Nanobody swaps against a Bartonella phage related protein

The binder, a nanobody, covers a surface of helix, strand and loop on a phage related protein from Bartonella. All structures here, and all gains, losses and ties, are computational estimates rather than measurements.

Target, possibly a single domain: MPSKIPWTRLDASEWMNEVSYLSPTEKCIYVMLWFQMLYTGEPLVSDLKALALYVGYPVKTFIKALDLLLLKNKMIILEDGRLWNLDVESELNESKEKSEAASKAANSRWHKKVKMTLII

Starting nanobody: QVQLVESGGGLVQAGGSLRLSCGASGTGIRVLTWGWYRQASGKQRELVASIDTEGDTIYADSVKGRFTISRDNAKNTVYLQMNSLKPEDTAVYYCKANVIRRNRLGPYWGQGTQVTVSS

The predicted pose of the binder on its target:
């Protein structure tokens, strides 16, 4: 089951720098695709009409923006034809690592507590 | 099924010129942005030049003024005119196209063509 991330923390300076050259329409389309991938934890099926409907733009406008995003490596296409984003992948991996570390630390603390109680 | 076929690579002396071509074939295809990329031995692949559907171009700083990208939409073909070649331009050159077919967008890559510039 792919992980679902209902929220994320953004570095405002990094985001502003990385998207500053995009038009307002391109920014909107990029952010909507970015959040969809983060939300589902999965690459997007490249159904152009469906994606255009999702982001709220005419298909021609969406295609032009996506073409630019692919050129700039803000989006990539996987071998199976699905759309992806490497920053989203990093966010998902980072969240998984933090969750695993927190679970490991909590489990270790619980075992230590149980062991001390039994001594008493 | 979409295919990209490259031609025009080879060995050339410094200061010389080459012209690369790449054609896209397939039923019901619409080619959007074309790109030329290169990869020198031991280095990462880098964008050399791109041209969109409106004819707007982008060039790597290292090739500005020497290389020219152009497209022929009737032939679904992209060209890279490479002038004033330097040994540093030696690399495998790849064409890439963003292609729409059956409501799907996919990048397609050529197999690459070797360009070798001798001093």
């Amino acid at each position: 089951m792919p992980s679902k991330i209902p929220w994320t923390r953004l570095d405002a300076s990094e985001w502003m720098n990385e998207v500053s050259y995009l038009s307002p329409t391109e920014k909107c389309i990029y952010v909507m695709l970015w959040f969809q991938m983060l939300y589902t934890g999965e690459p997007l099926v490249s159904d152009l009409k469906a994606l255009a409907l999702y982001v709220g733009y005419p298909v021609k406008t969406f295609i032009k923006a996506l073409d630019l995003l692919l050129l700039k490596n803000k989006m990539i296409i996987l071998e199976d034809g699905r759309l992806w984003n490497l920053d989203v992948e990093s966010e998902l991996n980072e969240s998984k690592e933090k969750s695993e570390a927190a679970s490991k630390a909590a489990n270790s603390r619980w075992h230590k507590k149980v062991k001390m109680t039994l001594i008493i | 099924q979409v295919q990209l076929v490259e031609s025009g690579g080879g060995l050339v002396q410094a200061g010389g010129s080459l012209r690369l071509s790449c054609g896209a074939s397939g039923t019901g295809i619409r080619v959007l942005t074309w790109g030329w990329y290169r990869q020198a031995s031991g280095k990462q692949r880098e964008l050399v030049a791109s041209i969109d559907t409106e004819g707007d171009t982008i060039y790597a700083d290292s090739v500005k003024g020497r290389f020219t990208i152009s497209r022929d939409n009737a032939k679904n073909t992209v060209y890279l005119q490479m002038n004033s070649l330097k040994p540093e331009d030696t690399a495998v050159y790849y064409c890439k196209a963003n292609v729409i077919r059956r409501n799907r967008l996919g990048p397609y890559w050529g197999q690459g063509t070797q360009v070798t510039v001798s001093s």

Numbering is sequential along each chain, not by an antibody scheme. Swaps are always in the nanobody, and each mutant is built from and compared with the best design so far, the incumbent.

1. What follows from W to M at position 34 and E to M at position 54? W34 has no steady target contact, while E54, in CDR2, forms a salt bridge with target K64. Result: The mutant ranks better and becomes the incumbent. Neither methionine touches the target steadily. The bridge seems dispensable, but the contacts do not explain the gain.

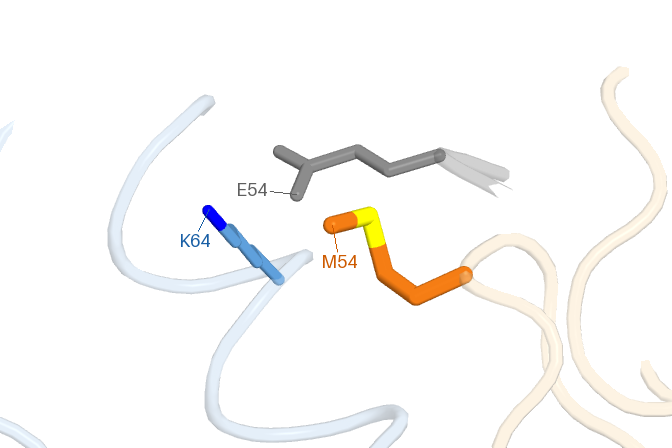
E to M at position 54 near target K64, with the old side chain gray, the new one orange and target residues blue. Throughout, dashed lines are the polar contacts of just the one model drawn; only those that persist from model to model count as bonds in the text.

2. How do L to N at position 32 and I to S at position 51 fare? L32, in CDR1, rests against target I63 and D67; I51 grazes target L71. Result: Far worse. N32 keeps D67 but loses I63, and S51 still grazes L71. Lost hydrophobic packing is a plausible cause, though either swap could contribute.

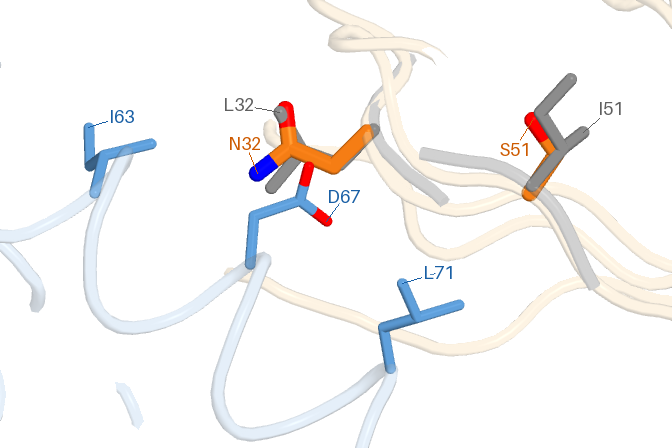
L to N at position 32 and I to S at position 51, with target I63, D67 and L71.

3. What about N to Q at position 103 with R to K at position 104, both in CDR3? N103 hydrogen-bonds to target D47 and the backbone of L48 and K49; R104 forms a salt bridge with D47. Result: The pair ranks far worse. Q103 merely leans on K49, and K104 only brushes target S46. Similar chemistry apparently cannot replace the original geometry.

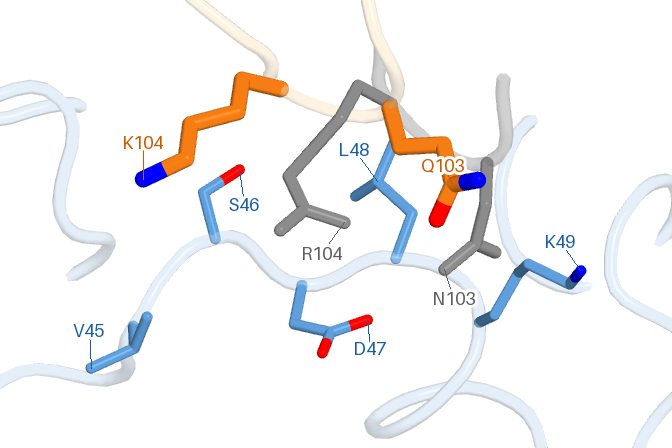
N to Q at position 103 and R to K at position 104, beside target V45 through K49.

4. What comes of N to G at position 103 and P to A at position 107? N103 grips target D47 through K49, and P107 lies against target I77. Result: This ranks worse. G103 keeps only the backbone-to-backbone bond with L48, A107 scarcely reaches I77, and R104 leaves D47. New contacts elsewhere, including binder N98 bonding to target D67, apparently do not compensate.

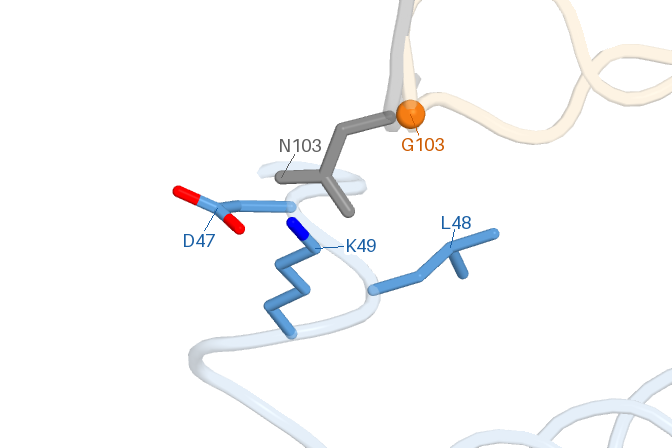
N to G at position 103, with target D47, L48 and K49.

5. How does L to F at position 32 fare alone? The leucine sits against target I63 and D67. Result: It ranks far worse, and the complex cannot be modelled reliably. The rigid aromatic ring may be too bulky here.

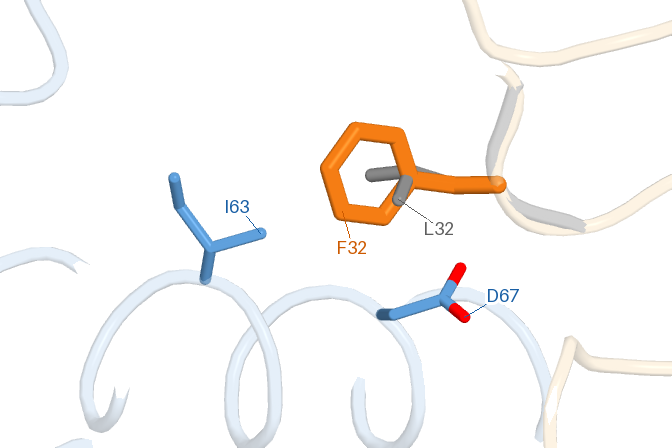
L to F at position 32, overlaid on the earlier design's pose, with target I63 and D67.

6. What does D to A at position 52 do? This CDR2 aspartate touches target L71 and lies close to target D67, also negative. Result: The mutant ranks better and takes over. A52 keeps L71, binder T33 and T53 gain hydrogen bonds to D67, and binder D56 meets target L68. Removing charge repulsion probably lets these loops settle against the helix.

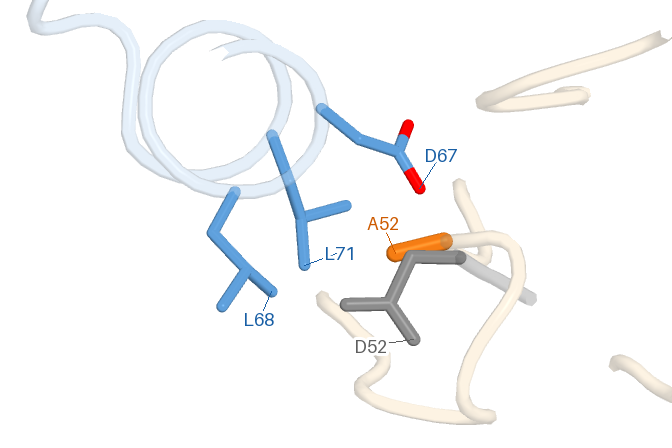
D to A at position 52, with target D67, L68 and L71.

7. What happens with T to S at position 57 and I to Y at position 100? T57 skims target L71, while I100, in CDR3, contacts target L48 and I63. Result: The ranking is far worse. S57 still skims L71. Y100 loses I63 and hydrogen-bonds to the L48 backbone, while binder N103 loses its hold on L48. The tyrosine may displace that neighbor, though its effect is not isolated.

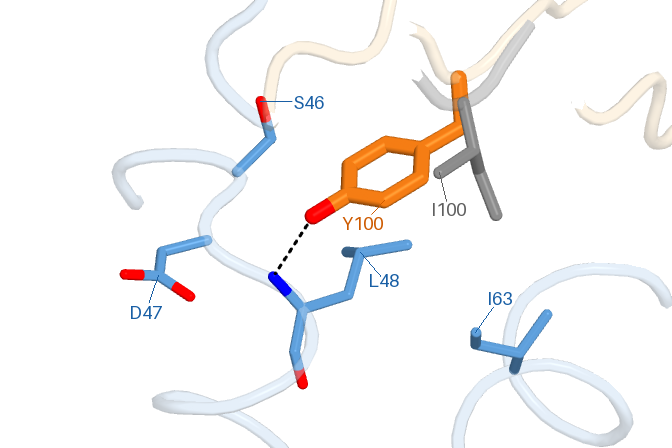
I to Y at position 100, with target S46, D47, L48 and I63.

8. Where do R to N at position 30 and P to I at position 107 land? R30 brushes target I63; P107 now contacts target I77 and E79. Result: About level, so the incumbent stays. N30 still brushes I63, and I107 keeps I77 without E79, suggesting that the E79 contact matters little.

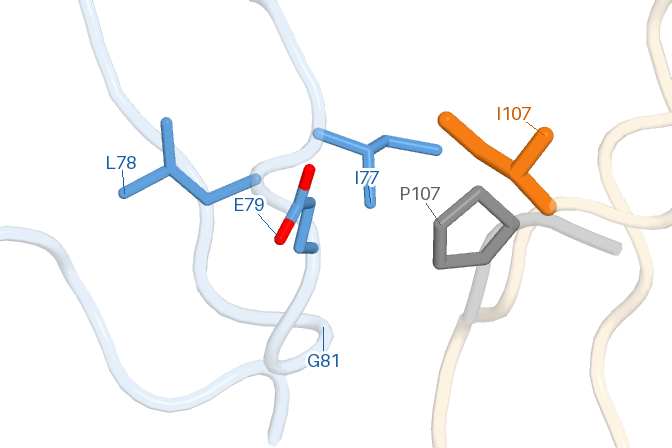
P to I at position 107, with target I77, L78, E79 and G81.

9. What of T to S at position 33 with N to R at position 103? T33 hydrogen-bonds to target D67 through backbone and side chain; N103 holds target D47 through K49. Result: This mutant ranks far worse. S33 retains only its backbone bond. R103 trades asparagine's network for a salt bridge with D47, and binder L105 loses its backbone bond to target S46. Charge pairing seems insufficient to offset these losses.

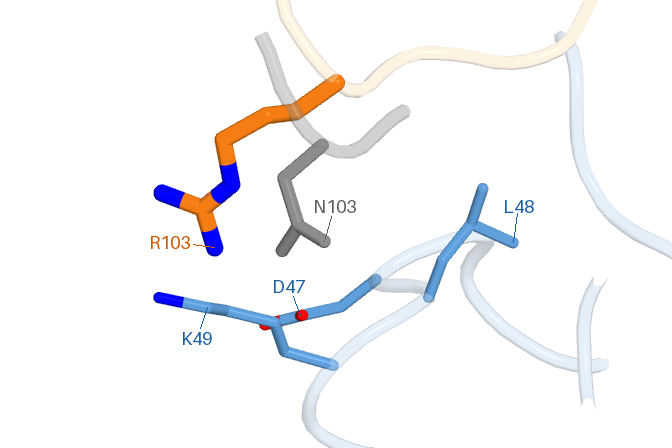
N to R at position 103, with target D47, L48 and K49.

10. How does N to G at position 103 do by itself? The asparagine bonds to target D47, L48 and K49. Result: It ranks worse. G103 only skims target S46 through L48, and binder R104 no longer rests against D47. This lone swap suggests that asparagine anchors the loop.

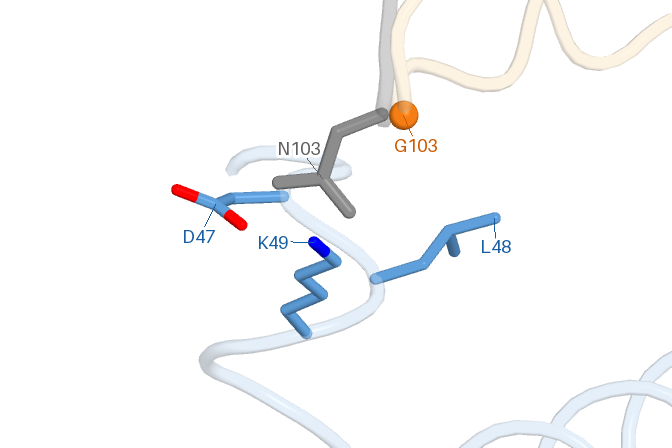
N to G at position 103, beside target D47, L48 and K49.

11. What follows from D to W at position 56 and R to H at position 104? D56 touches target L68, and R104 pairs with target D47. Result: The combination ranks worse. Both new residues keep those neighbors, but H104 makes no salt bridge. Histidine, shorter and mostly uncharged, may be responsible, though tryptophan could share the cost.

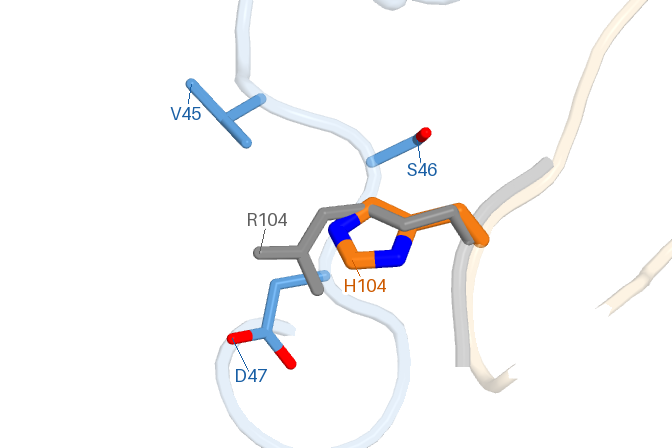
R to H at position 104, with target V45, S46 and D47.

12. How do N to Y at position 98 and P to A at position 107 fare? Both CDR3 residues contact target I77, and P107 also meets E79. Result: The mutant ranks better and is the new incumbent. Y98 spans target L70 and I77, A107 keeps I77, binder L105 gains L70, and binder T33 gains target L71. Fuller hydrophobic coverage probably helps, but neither swap earns sole credit.

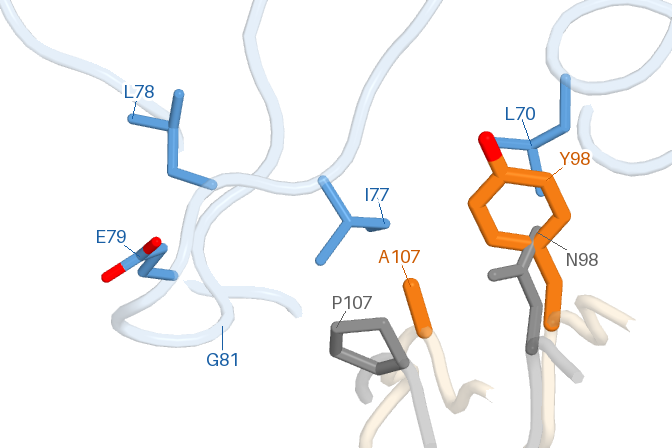
N to Y at position 98 and P to A at position 107, with target L70, I77 and E79.

13. What about D to G at position 56 and G to E at position 106? D56 rests on target L68; G106 grazes target I77. Result: The ranking is much the same, and neither swap is kept. G56 only brushes target L71, and E106 still grazes I77. Binder L105 gains target L83, while A107 leaves I77 and R104 loses its D47 bridge, so that bridge may not be essential.

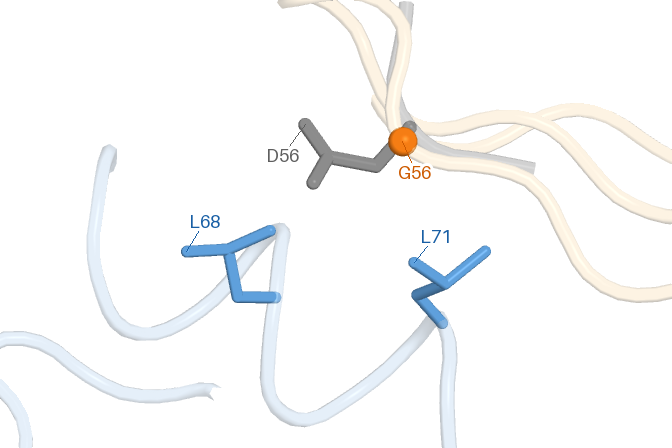
D to G at position 56, with target L68 and L71.

14. What comes of T to G at position 53 and Y to F at position 98? T53 hydrogen-bonds to target D67, and Y98 covers target L70 and I77. Result: Roughly a tie, leaving the incumbent in place. G53 keeps just the backbone bond, and F98 retains both partners, though binder L105 loses L70. Both side-chain hydroxyls appear dispensable.

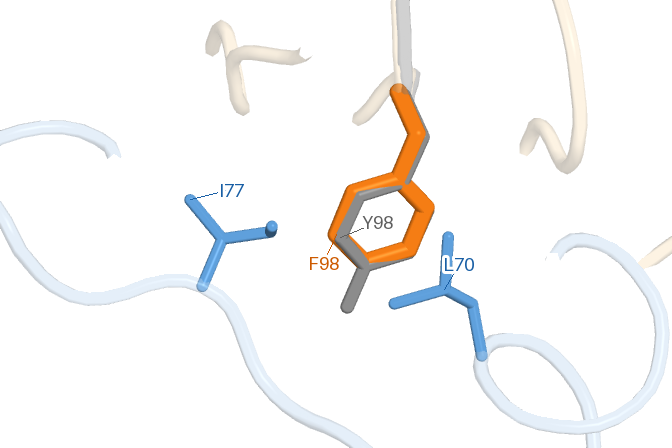
Y to F at position 98, with target L70 and I77.

15. Where do I to W at position 51 and D to L at position 56 land? I51 lightly touches target L71; D56 contacts target L68. Result: They rank far worse. W51 has no steady target contact, and L56 only skims L68 and L71. Binder T33 loses L71 and its bond to the target D67 backbone, and L105 loses target L70. Tryptophan's bulk might distort CDR2, but the swaps cannot be separated.

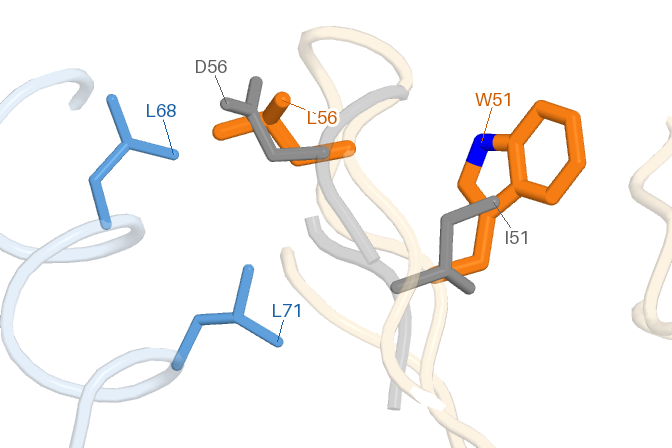
I to W at position 51 and D to L at position 56, with target L68 and L71.

16. What does G to H at position 106 do? The glycine just reaches target I77. Result: The mutant ranks about the same and is not kept. H106 likewise grazes I77, suggesting a peripheral, tolerant position.

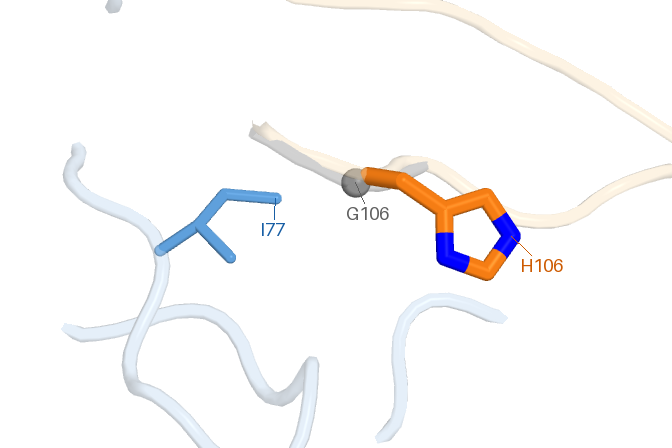
G to H at position 106, with target I77.

The best design overall comes from mutant 12 and carries M34, A52, M54, Y98 and A107. It ranks far better than the start, and its interface is predicted with confidence.

Final nanobody: QVQLVESGGGLVQAGGSLRLSCGASGTGIRVLTMGWYRQASGKQRELVASIATMGDTIYADSVKGRFTISRDNAKNTVYLQMNSLKPEDTAVYYCKAYVIRRNRLGAYWGQGTQVTVSS

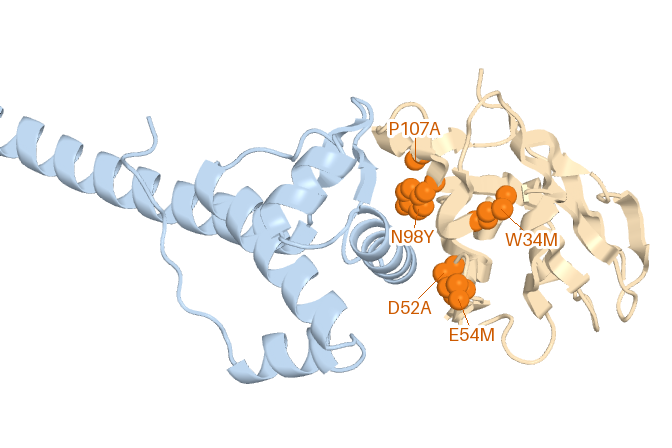
The whole final complex, target pale blue and binder pale orange, with side chains changed from the start as orange spheres.

What does this target want? Around target D67, the predictions favor hydrogen bonds from binder T33 and the backbone at position 53, with a small, uncharged residue at 52. Along target S46 through K49, they favor asparagine at binder position 103, since every mutant replacing it ranks lower, and less firmly arginine at 104.

The hydrophobic surface appears to suit aliphatic binder residues: L32 and I100 against target I63, I58 against L71, and L105 against L48, L66, L70 and I77. An aromatic ring at binder position 98 covers L70 and I77, while 106 and 107 seem permissive.

The predictions argue against a negative charge at binder position 52 and phenylalanine at 32. On the weaker evidence of paired swaps, they also disfavor a polar residue at 32, tyrosine at 100, and replacing I51.